The target here is a PqqD family chaperone from *Nocardiopsis alba*, involved in lasso peptide biosynthesis; the binder is a 93-residue minibinder. Every structure below is modelled, and whether a change helps or hurts is also a computed prediction that no experiment has confirmed.

Target: MEFIDDTSIISTETEDGIVLLDQRKGVYWHLNGTAAEILRSLREDGDRDVAVAEIRDRYGIDESRARNDVEDLIRSLESVGVLRR
Starting binder: MEIFELKLPYRGKDIPARYIIDGDTVTVEFEDFKKTRKLVRKKGVIVFSVRLDEDDYIVAALRIKDGKLKSRSIVVIRKDYKPFIGKGRLLEQ

Computed backbone of the complex, before any changes:
Amino acid sequence: MEFIDDTSIISTETEDGIVLLDQRKGVYWHLNGTAAEILRSLREDGDRDVAVAEIRDRYGIDESRARNDVEDLIRSLESVGVLRR
Amino acid sequence: MEIFELKLPYRGKDIPARYIIDGDTVTVEFEDFKKTRKLVRKKGVIVFSVRLDEDDYIVAALRIKDGKLKSRSIVVIRKDYKPFIGKGRLLEQ
Repeated sequence: MEFIDDTSIISTETEDGIVLLDQRKGVYWHLNGTAAEILRSLREDGDRDVAVAEIRDRYGIDESRARNDVEDLIRSLESVGVLRR
Repeated sequence: MEIFELKLPYRGKDIPARYIIDGDTVTVEFEDFKKTRKLVRKKGVIVFSVRLDEDDYIVAALRIKDGKLKSRSIVVIRKDYKPFIGKGRLLEQ
């Protein structure tokens, strides 16, 4: 898993999450609070298992649900061009 | 200080709302609602979010030049613990 280092996508934090601004396309992406936590964890540690554990513990959900949520977000981040496998 | 009246798509209706931008703050007003929140400026775009109630908040991106609104996106998001990514487009005026 590798973060795409592309200066055309600009990250900014809001009270309720993260906004990724894609200046070339004139679009932006909003990550809600949970998605923002996962993204920060992946950026800091690069380890989806760490992100899964953090989400499981914070929201009191079981590990399989937390893992599915983290994996779904990773796929979405790949689709929008933030991550590459 | 700049003031824009923009529709807020909330609870199935387009509600006229005021967006007051002053320095690093935005105030959103409609009906009995009034909240002031910090905004962020990045590359000529103003970005902010404001909680509307326990269930919903807005995410907005505005581009303003010479006191005029050049493009905007205002989206109402339902709060959820499930991770979510939503797309917004900056519509030109």

The binder docks beside a target strand running from Gly26 to Asn32. Binder strand 9 (residues 84 to 89) pairs with it backbone to backbone, while Ile85 packs on the target's Trp29 and Leu31. Nearby, binder strands 4 to 7 face target residues Ile10 to Leu21, including the acidic pair Glu15 and Asp16. The binder loop at 80 to 83 meets target helices around Thr34, Ile38 and Asp69.

Each variant makes two changes to the baseline, the best design so far, so its result belongs to the pair.

### Tyr57 and Lys82

Is tyrosine 57 to phenylalanine with lysine 82 to glutamine beneficial, detrimental or neutral? Detrimental: binding is predicted to be far worse, and the baseline stays. In the baseline, Tyr57 on strand 7 packs on the target's Asp16 and His30 and hydrogen-bonds to His30. Lys82, in the loop before strand 9, forms a salt bridge with Asp69. The variant has no reliably modelled placement, so its new contacts are unknown. Phenylalanine lacks the hydroxyl and glutamine the charge, which probably weakens both spots.

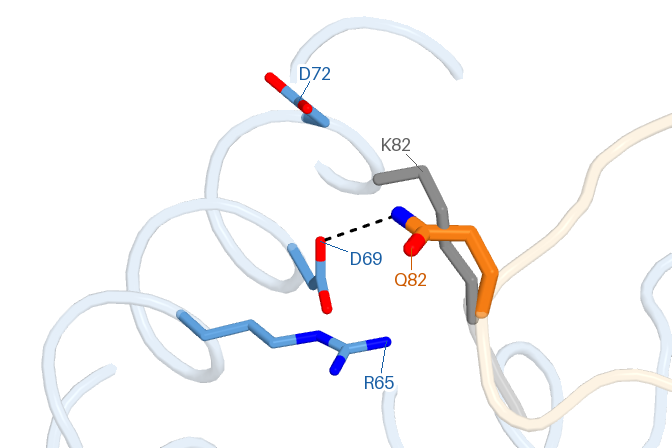
Close-up of lysine 82 to glutamine, old side chain in gray and new in orange, with target residues Arg65, Asp69 and Asp72 in blue. In every panel, a dashed line is a polar contact in that particular model; the text counts only contacts that most of the models share.

### Lys42 and Val47

Is binding enhanced by lysine 42 to tyrosine plus valine 47 to serine? No, it is predicted to be far weaker, and the baseline is kept. Lys42 on strand 5 packs on the target's Ile10 and Thr12, and Val47 on strand 6 packs on Val19. The model gives no trustworthy pose for the replacements. Serine is smaller and more polar than valine, likely a poor match for Val19.

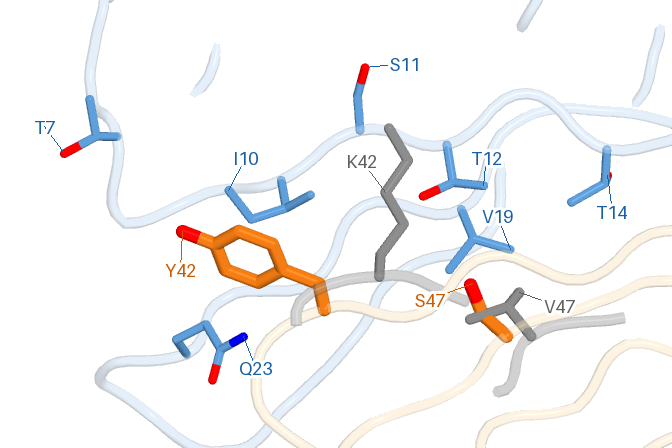
Close-up of lysine 42 to tyrosine and valine 47 to serine, with target residues including Ile10, Thr12 and Val19.

### Asp80 and Arg89

Do aspartate 80 to proline and arginine 89 to glycine leave affinity intact? No, the predicted affinity drops a long way, so the baseline is unchanged. Asp80 uses its backbone to hydrogen-bond with the target's Asn32, and Arg89, late in strand 9, packs on Val27. The variant's pose is too uncertain to read. Glycine has no side chain to cover Val27, which may be part of the cost.

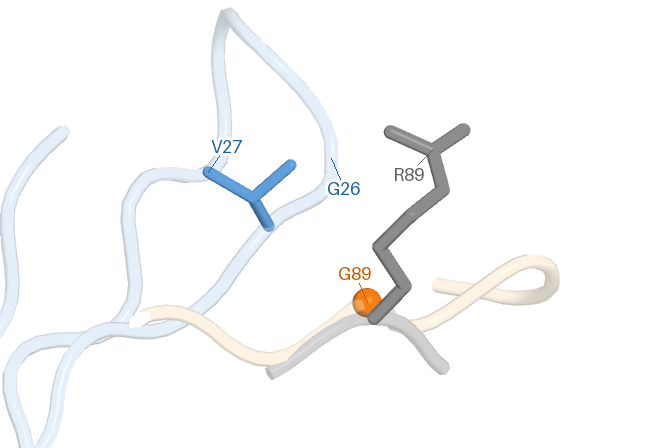
Close-up of arginine 89 to glycine, with target residues Gly26 and Val27.

### Arg37 and Tyr81

Does the variant with arginine 37 to leucine and tyrosine 81 to lysine retain, exceed or fall short of the baseline's binding? It is predicted to fall short, and the baseline stands. Arg37 on strand 4 had a salt bridge with the target's Glu15. Tyr81 packed on Tyr59 and hydrogen-bonded to Arg65, with its backbone bonded to Thr34. Neither replacement keeps a steady contact, and Tyr57's packing on His30 and Lys82's salt bridge with Asp69 disappear too. Leucine has no charge to offer Glu15, and lysine probably sits poorly near the like-charged Arg65.

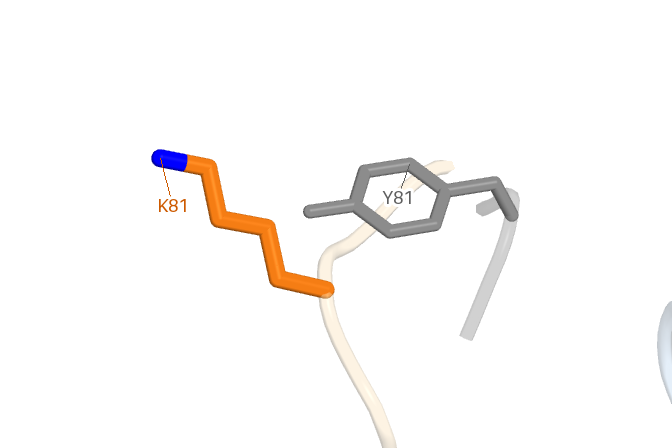
Close-up of tyrosine 81 to lysine, the old binder laid onto the new pose, with no target residue close enough to be drawn.

### Tyr57 and Ile85

Is a variant with tyrosine 57 to tryptophan and isoleucine 85 to methionine worth synthesizing if the goal is tighter predicted binding? No, it is predicted to bind far worse, and the baseline holds. Tyr57 is again the residue that packs on the target's Asp16 and hydrogen-bonds to His30, while Ile85, on strand 9, packs on Trp29 and Leu31. No dependable pose shows what replaces these contacts. Tryptophan is aromatic but bulkier than tyrosine and lacks its hydroxyl, a likely handicap beside His30.

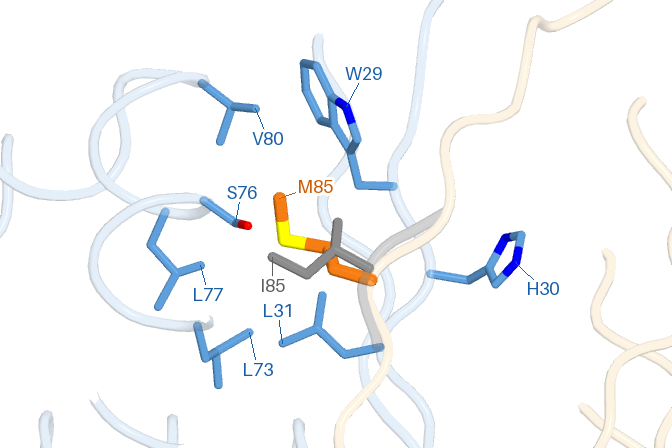
Close-up of isoleucine 85 to methionine, with target residues including Trp29, Leu31, Leu73 and Leu77.

### Tyr57 and Gly86

What label fits tyrosine 57 to phenylalanine combined with glycine 86 to proline: beneficial, detrimental or neutral? Detrimental, by prediction, and the baseline remains. Tyr57 contacts the target's Asp16 and His30, and Gly86, in the middle of strand 9, pairs with His30 through its backbone. The new placement can't be read with confidence. Proline lacks the backbone hydrogen that strands commonly use for pairing, so it is probably ill suited to this position.

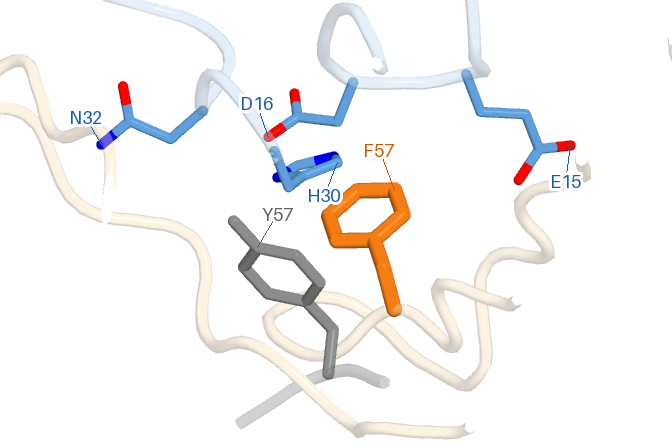
Close-up of tyrosine 57 to phenylalanine, with target residues Glu15, Asp16, His30 and Asn32.

### Val45 and Ile85

Is binding enhanced by valine 45 to methionine and isoleucine 85 to serine? No, it is predicted to be diminished, leaving the baseline in place. Val45 on strand 6 packed on the target's Leu21; Met45 packs on Ile10 instead. Ser85 loses Trp29 and Leu31 without finding a steady substitute. The whole pose shifts: Arg51 gains a salt bridge with Glu15, but Lys43 loses Ile10 and Gln23, and Val47 trades Val19 for Ile10. Small, polar serine is likely a poor filler for a greasy spot.

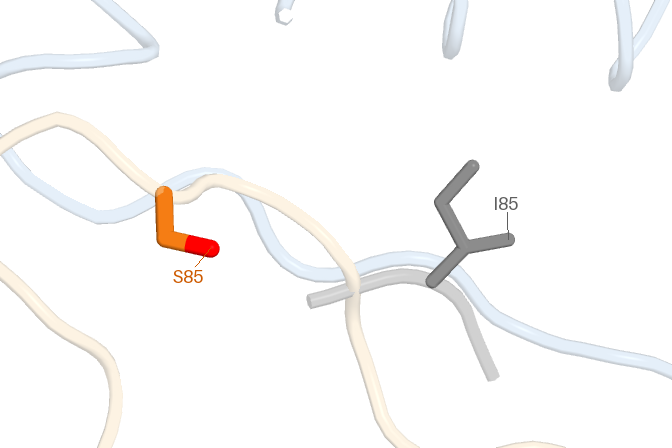
Close-up of isoleucine 85 to serine, the old binder laid onto the new pose, with no target residue close enough to be drawn.

### Val47 and Lys87

Do valine 47 to isoleucine and lysine 87 to glutamine leave affinity intact? Yes, predicted affinity is about the same, and the baseline is retained. Ile47 still packs on the target's Val19, and Gln87, on strand 9, still packs on Val27 and Trp29, as the lysine did. Isoleucine is as nonpolar as valine, and lysine's charge is apparently not essential beside Val27 and Trp29.

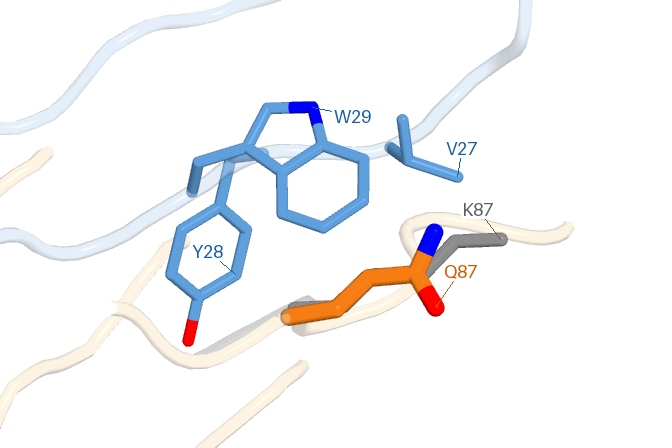
Close-up of lysine 87 to glutamine, with target residues Val27, Tyr28 and Trp29.

### Ala60 and Ile85

Does alanine 60 to phenylalanine with isoleucine 85 to serine retain, exceed or fall short of the baseline's binding? It is expected to fall short, so the baseline does not change. Ala60 on strand 7 makes only marginal contact with the target's Tyr28, whereas Ile85 packs on Trp29 and Leu31. The variant's own contacts can't be resolved. Serine's small, polar side chain again looks like a weak replacement at 85, though the much larger Phe60 could also contribute.

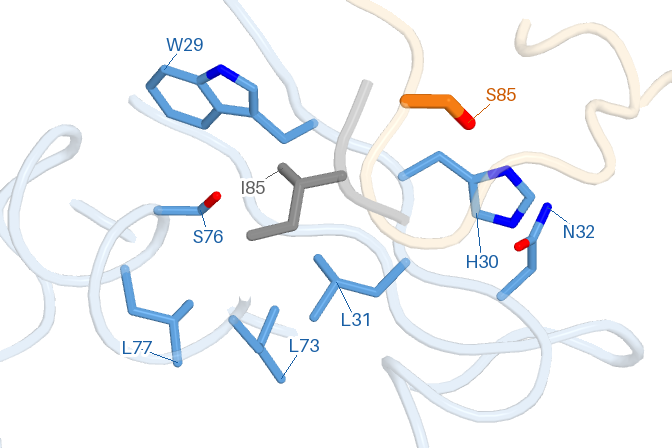
Close-up of isoleucine 85 to serine, with target residues including Trp29, Leu31, Leu73 and Leu77.

### Val40 and Ser73

Is the variant with valine 40 to leucine and serine 73 to threonine worth making if tighter predicted binding is the aim? No, it is predicted to bind less well, and the baseline stays. Val40 on strand 5 packs on the target's Thr12. Ser73, in a loop, packs on Tyr28 and hydrogen-bonds to it. Both changes are conservative, threonine even keeping the hydroxyl, and with no reliable pose the contacts don't explain the loss.

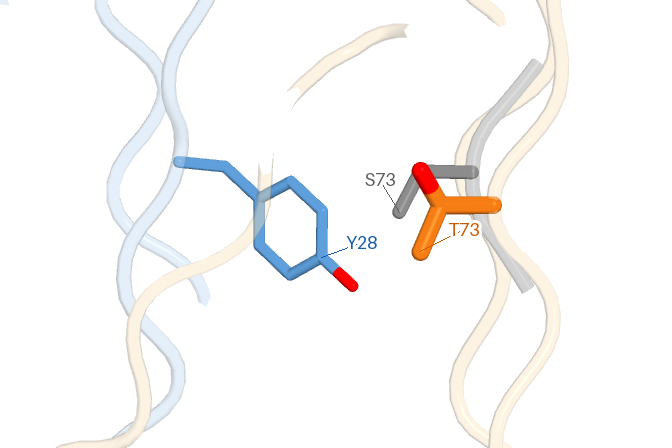
Close-up of serine 73 to threonine, with target residue Tyr28.

### Ser73 and Gly88

Would you call serine 73 to isoleucine plus glycine 88 to tyrosine beneficial, detrimental or neutral? Neutral: predicted binding is about the same, and the baseline is not replaced. Ile73 loses the hydrogen bond to the target's Tyr28 but still packs on it. Tyr88, on strand 9, keeps the backbone pairing with Tyr28. Elsewhere, Lys42 gains a hydrogen bond to the backbone of Ser11, while Lys43 stops packing on Gln23 and Arg89 on Val27. Nonpolar packing on Tyr28 may make up for the lost hydrogen bond.

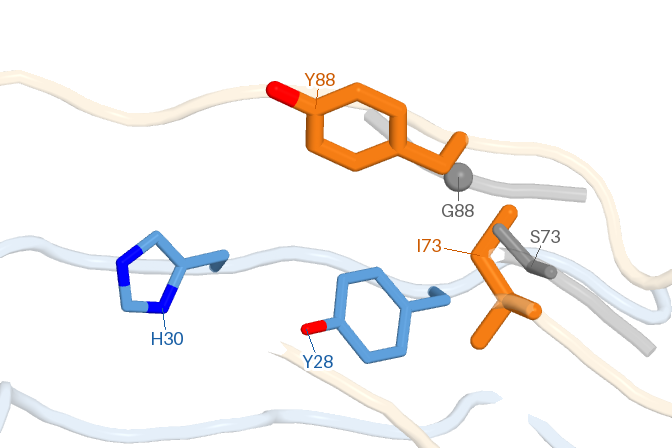
Close-up of glycine 88 to tyrosine and serine 73 to isoleucine, with target residues Tyr28 and His30.

### Val59 and Gly86

Is binding enhanced by valine 59 to isoleucine together with glycine 86 to serine? Yes, predicted binding improves, and this variant becomes the new baseline. Ile59 on strand 7 packs on the target's Tyr28 and His30, just as valine did, and Ser86 keeps the backbone pairing with His30. The only listed difference is a loss, Phe84's packing on His30. The contacts therefore don't explain the gain, and it can't be assigned to either change.

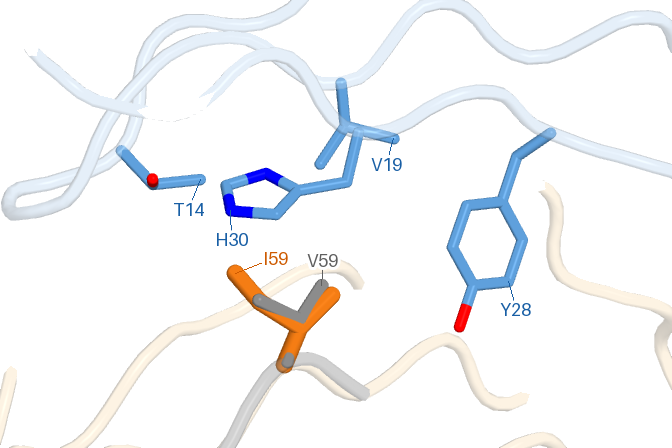
Close-up of valine 59 to isoleucine, with target residues Thr14, Val19, Tyr28 and His30.

### Ile59 and Lys87

Do isoleucine 59 to valine and lysine 87 to glutamate leave affinity intact? No, predicted affinity drops, and the baseline keeps Ile59 and Lys87. Val59 holds the same contacts with the target's Tyr28 and His30. Glu87 still packs on Trp29 but loses Val27. Glutamine, similar in size to glutamate, kept both contacts earlier, so the negative charge is a plausible culprit.

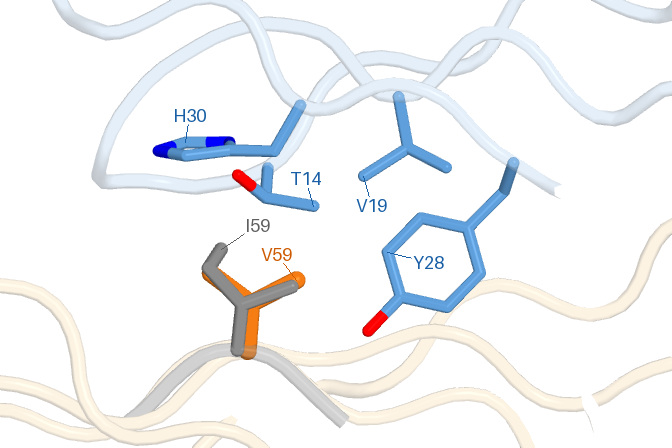
Close-up of isoleucine 59 to valine, with target residues Thr14, Val19, Tyr28 and His30.

### Ser49 and Arg51

Does serine 49 to lysine with arginine 51 to tyrosine retain, exceed or fall short of the baseline's binding? It falls far short, by prediction, and the baseline is untouched. Both residues sit on strand 6 at the target's Asp16, where Ser49 hydrogen-bonds and Arg51 forms a salt bridge. The variant swaps the roles: Lys49 makes the salt bridge and Tyr51 the hydrogen bond. Lys42 also gains a hydrogen bond to Ser11's backbone, while Tyr57 no longer packs on Asp16. With Asp16 still engaged, the contacts hardly account for so large a loss.

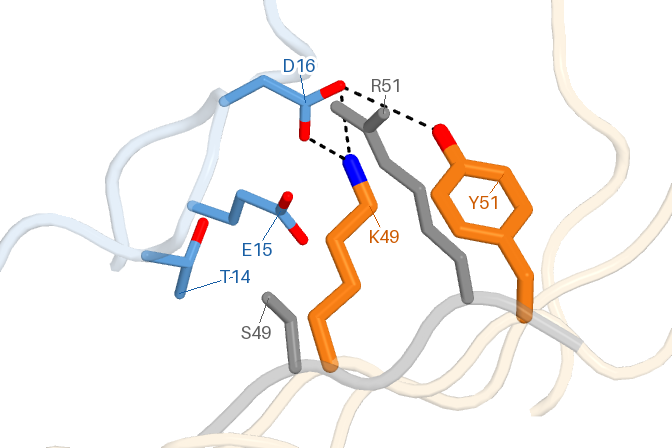
Close-up of serine 49 to lysine and arginine 51 to tyrosine, with target residues Thr14, Glu15 and Asp16.

### Ser49 and Ile85

Is the variant with serine 49 to glutamine and isoleucine 85 to tyrosine worth synthesizing in the hope of tighter predicted binding? No, it is predicted to bind far worse, and the baseline stands. Gln49 actually adds contacts, reaching the target's Thr14 and Glu15 as well as Asp16, though Arg51 stops packing on Asp16. Ile85 had been packing on Trp29, Leu31, Leu73, Ser76 and Leu77; Tyr85 loses Leu73 and Leu77 and picks up Val80. Tyrosine is larger and more polar than isoleucine, which probably suits this nonpolar pocket less well.

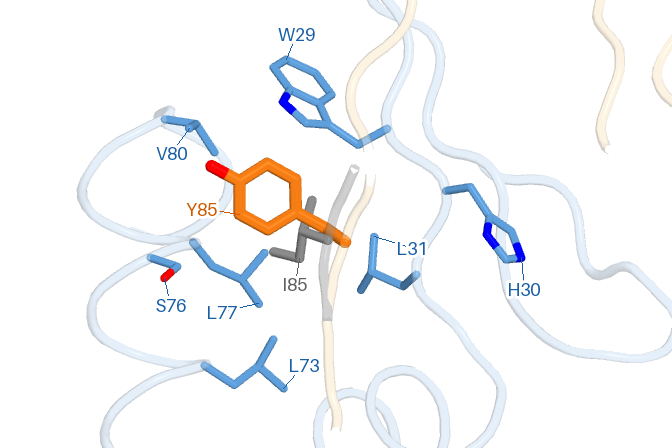
Close-up of isoleucine 85 to tyrosine, with target residues including Trp29, Leu31, Leu73 and Leu77.

### Ala60 and Ser86

Are alanine 60 to leucine and serine 86 to isoleucine beneficial, detrimental or neutral as a pair? Neutral: predicted binding is about the same, and the baseline carries on with Ala60 and Ser86. Residue 60 has no steady target contact with either side chain. Ile86 keeps the backbone pairing with the target's His30. That bond doesn't depend on the side chain, which probably explains the tolerance.

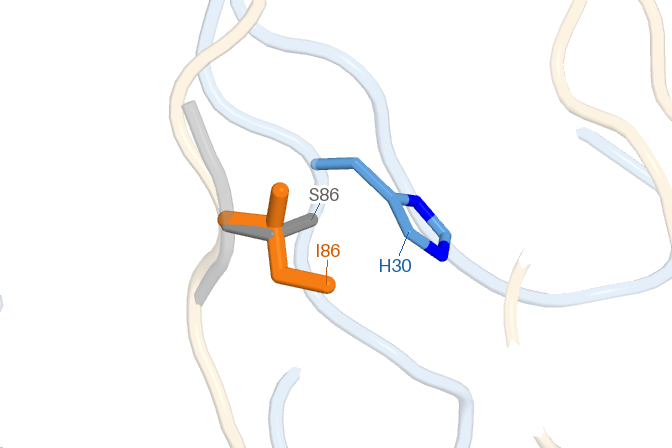
Close-up of serine 86 to isoleucine, with target residue His30.

### Ile59 and Ile74

Is binding enhanced by isoleucine 59 to valine and isoleucine 74 to leucine? Yes, it is predicted to be stronger, and the baseline now carries Val59 and Leu74 alongside Ser86. Val59 keeps its packing on the target's His30 but gives up Tyr28. Leu74, on strand 8, packs on Tyr28, where Ile74 had no steady contact. This new nonpolar contact with an aromatic ring may help, though the two changes were not separated.

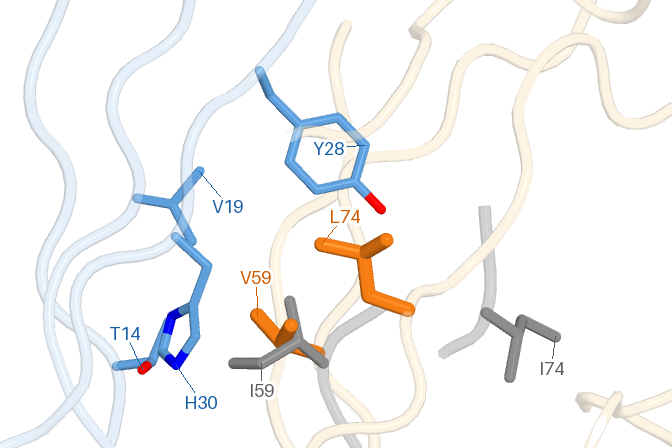
Close-up of isoleucine 59 to valine and isoleucine 74 to leucine, with target residues Thr14, Val19, Tyr28 and His30.

### Lys87 and Glu92

Do lysine 87 to glutamate and glutamate 92 to lysine leave affinity intact? No, predicted affinity falls sharply, and the baseline is kept. Residue 92, near the end of the chain, has no steady target contact before or after. Glu87 again keeps the target's Trp29 and loses Val27, and Ser49 loses its hydrogen bond to Asp16's backbone. Once more, a negative charge at 87 is the likelier problem.

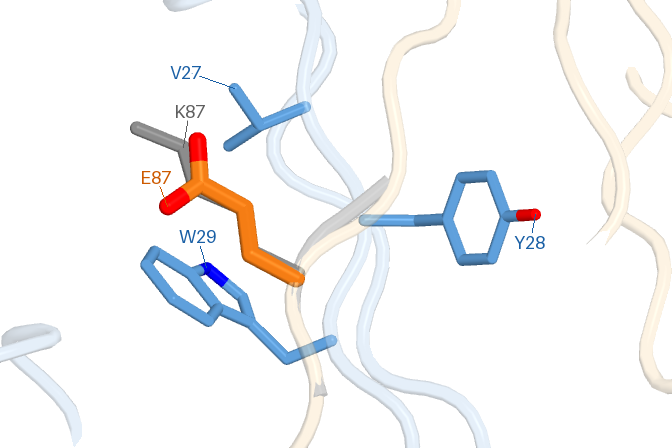
Close-up of lysine 87 to glutamate, with target residues Val27, Tyr28 and Trp29.

### Lys43 and Pro83

Does lysine 43 to asparagine with proline 83 to arginine retain, exceed or fall short of the baseline's binding? It is predicted to fall far short, and the baseline remains. Asn43 still packs on the target's Ile10 but loses a backbone hydrogen bond to Gln23. Pro83 had packed on Thr34, Ala35, Ile38 and Asp69; Arg83 merely comes near Asn32. Arg37 gains a salt bridge with Asp16, yet Val47 loses Leu21 and Ser49 its bond to Asp16's backbone. Long, charged arginine is probably a poor stand-in for compact proline beside Ala35 and Ile38.

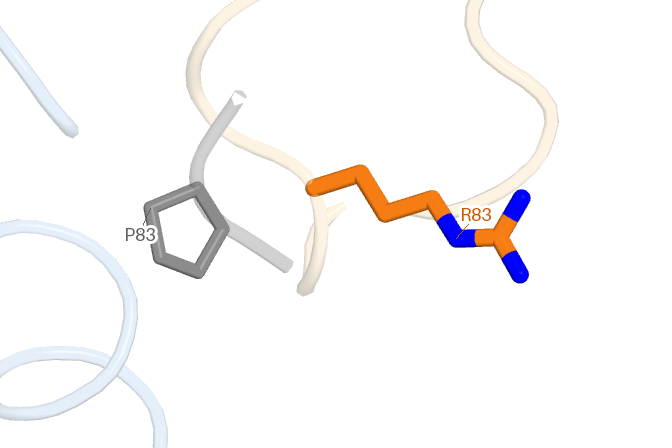
Close-up of proline 83 to arginine, the old binder laid onto the new pose, with no target residue close enough to be drawn.

### The best design

The best design is the baseline set by the valine 59 and leucine 74 variant. Since residue 59 is back to valine, it differs from the start only by glycine 86 to serine and isoleucine 74 to leucine, and is predicted to bind far better.

Best binder: MEIFELKLPYRGKDIPARYIIDGDTVTVEFEDFKKTRKLVRKKGVIVFSVRLDEDDYIVAALRIKDGKLKSRSLVVIRKDYKPFISKGRLLEQ

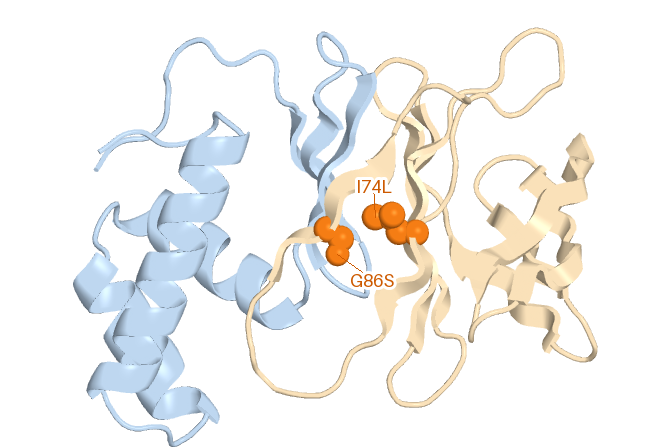
The whole final complex, target in pale blue and binder in pale orange, with the side chains that differ from the start as orange spheres.

### What this target wants from a binder

The predictions favor a binder strand paired with target residues Gly26 to Asn32. Because its backbone does the pairing, side chains can vary at some positions: 86 accepts serine or isoleucine, and 88 accepts tyrosine. Proline at 86 appeared only in a variant predicted to be weaker.

At 85, isoleucine suits the pocket of Trp29, Leu31, Leu73 and Leu77. Serine, methionine and tyrosine all came with predicted losses, though always beside a second change. At 87, lysine or glutamine looks acceptable; glutamate is best avoided, having accompanied a predicted loss both times. Position 47 wants a nonpolar side chain such as valine or isoleucine, and 59 accepts either of those. Leucine at 74 is a promising partner for Tyr28.

Around Asp16 and His30, the predictions favor keeping Tyr57, Ser49 and Arg51. Phenylalanine and tryptophan at 57 appeared only in variants predicted to be weaker, and extra or rearranged polar contacts at 49 and 51 did not rescue predicted binding. Near the helices, the safer choice is tyrosine at 81, a positive charge at 82 facing Asp69, and compact proline at 83. The evidence there is thinner, since each was changed only once and always in a pair.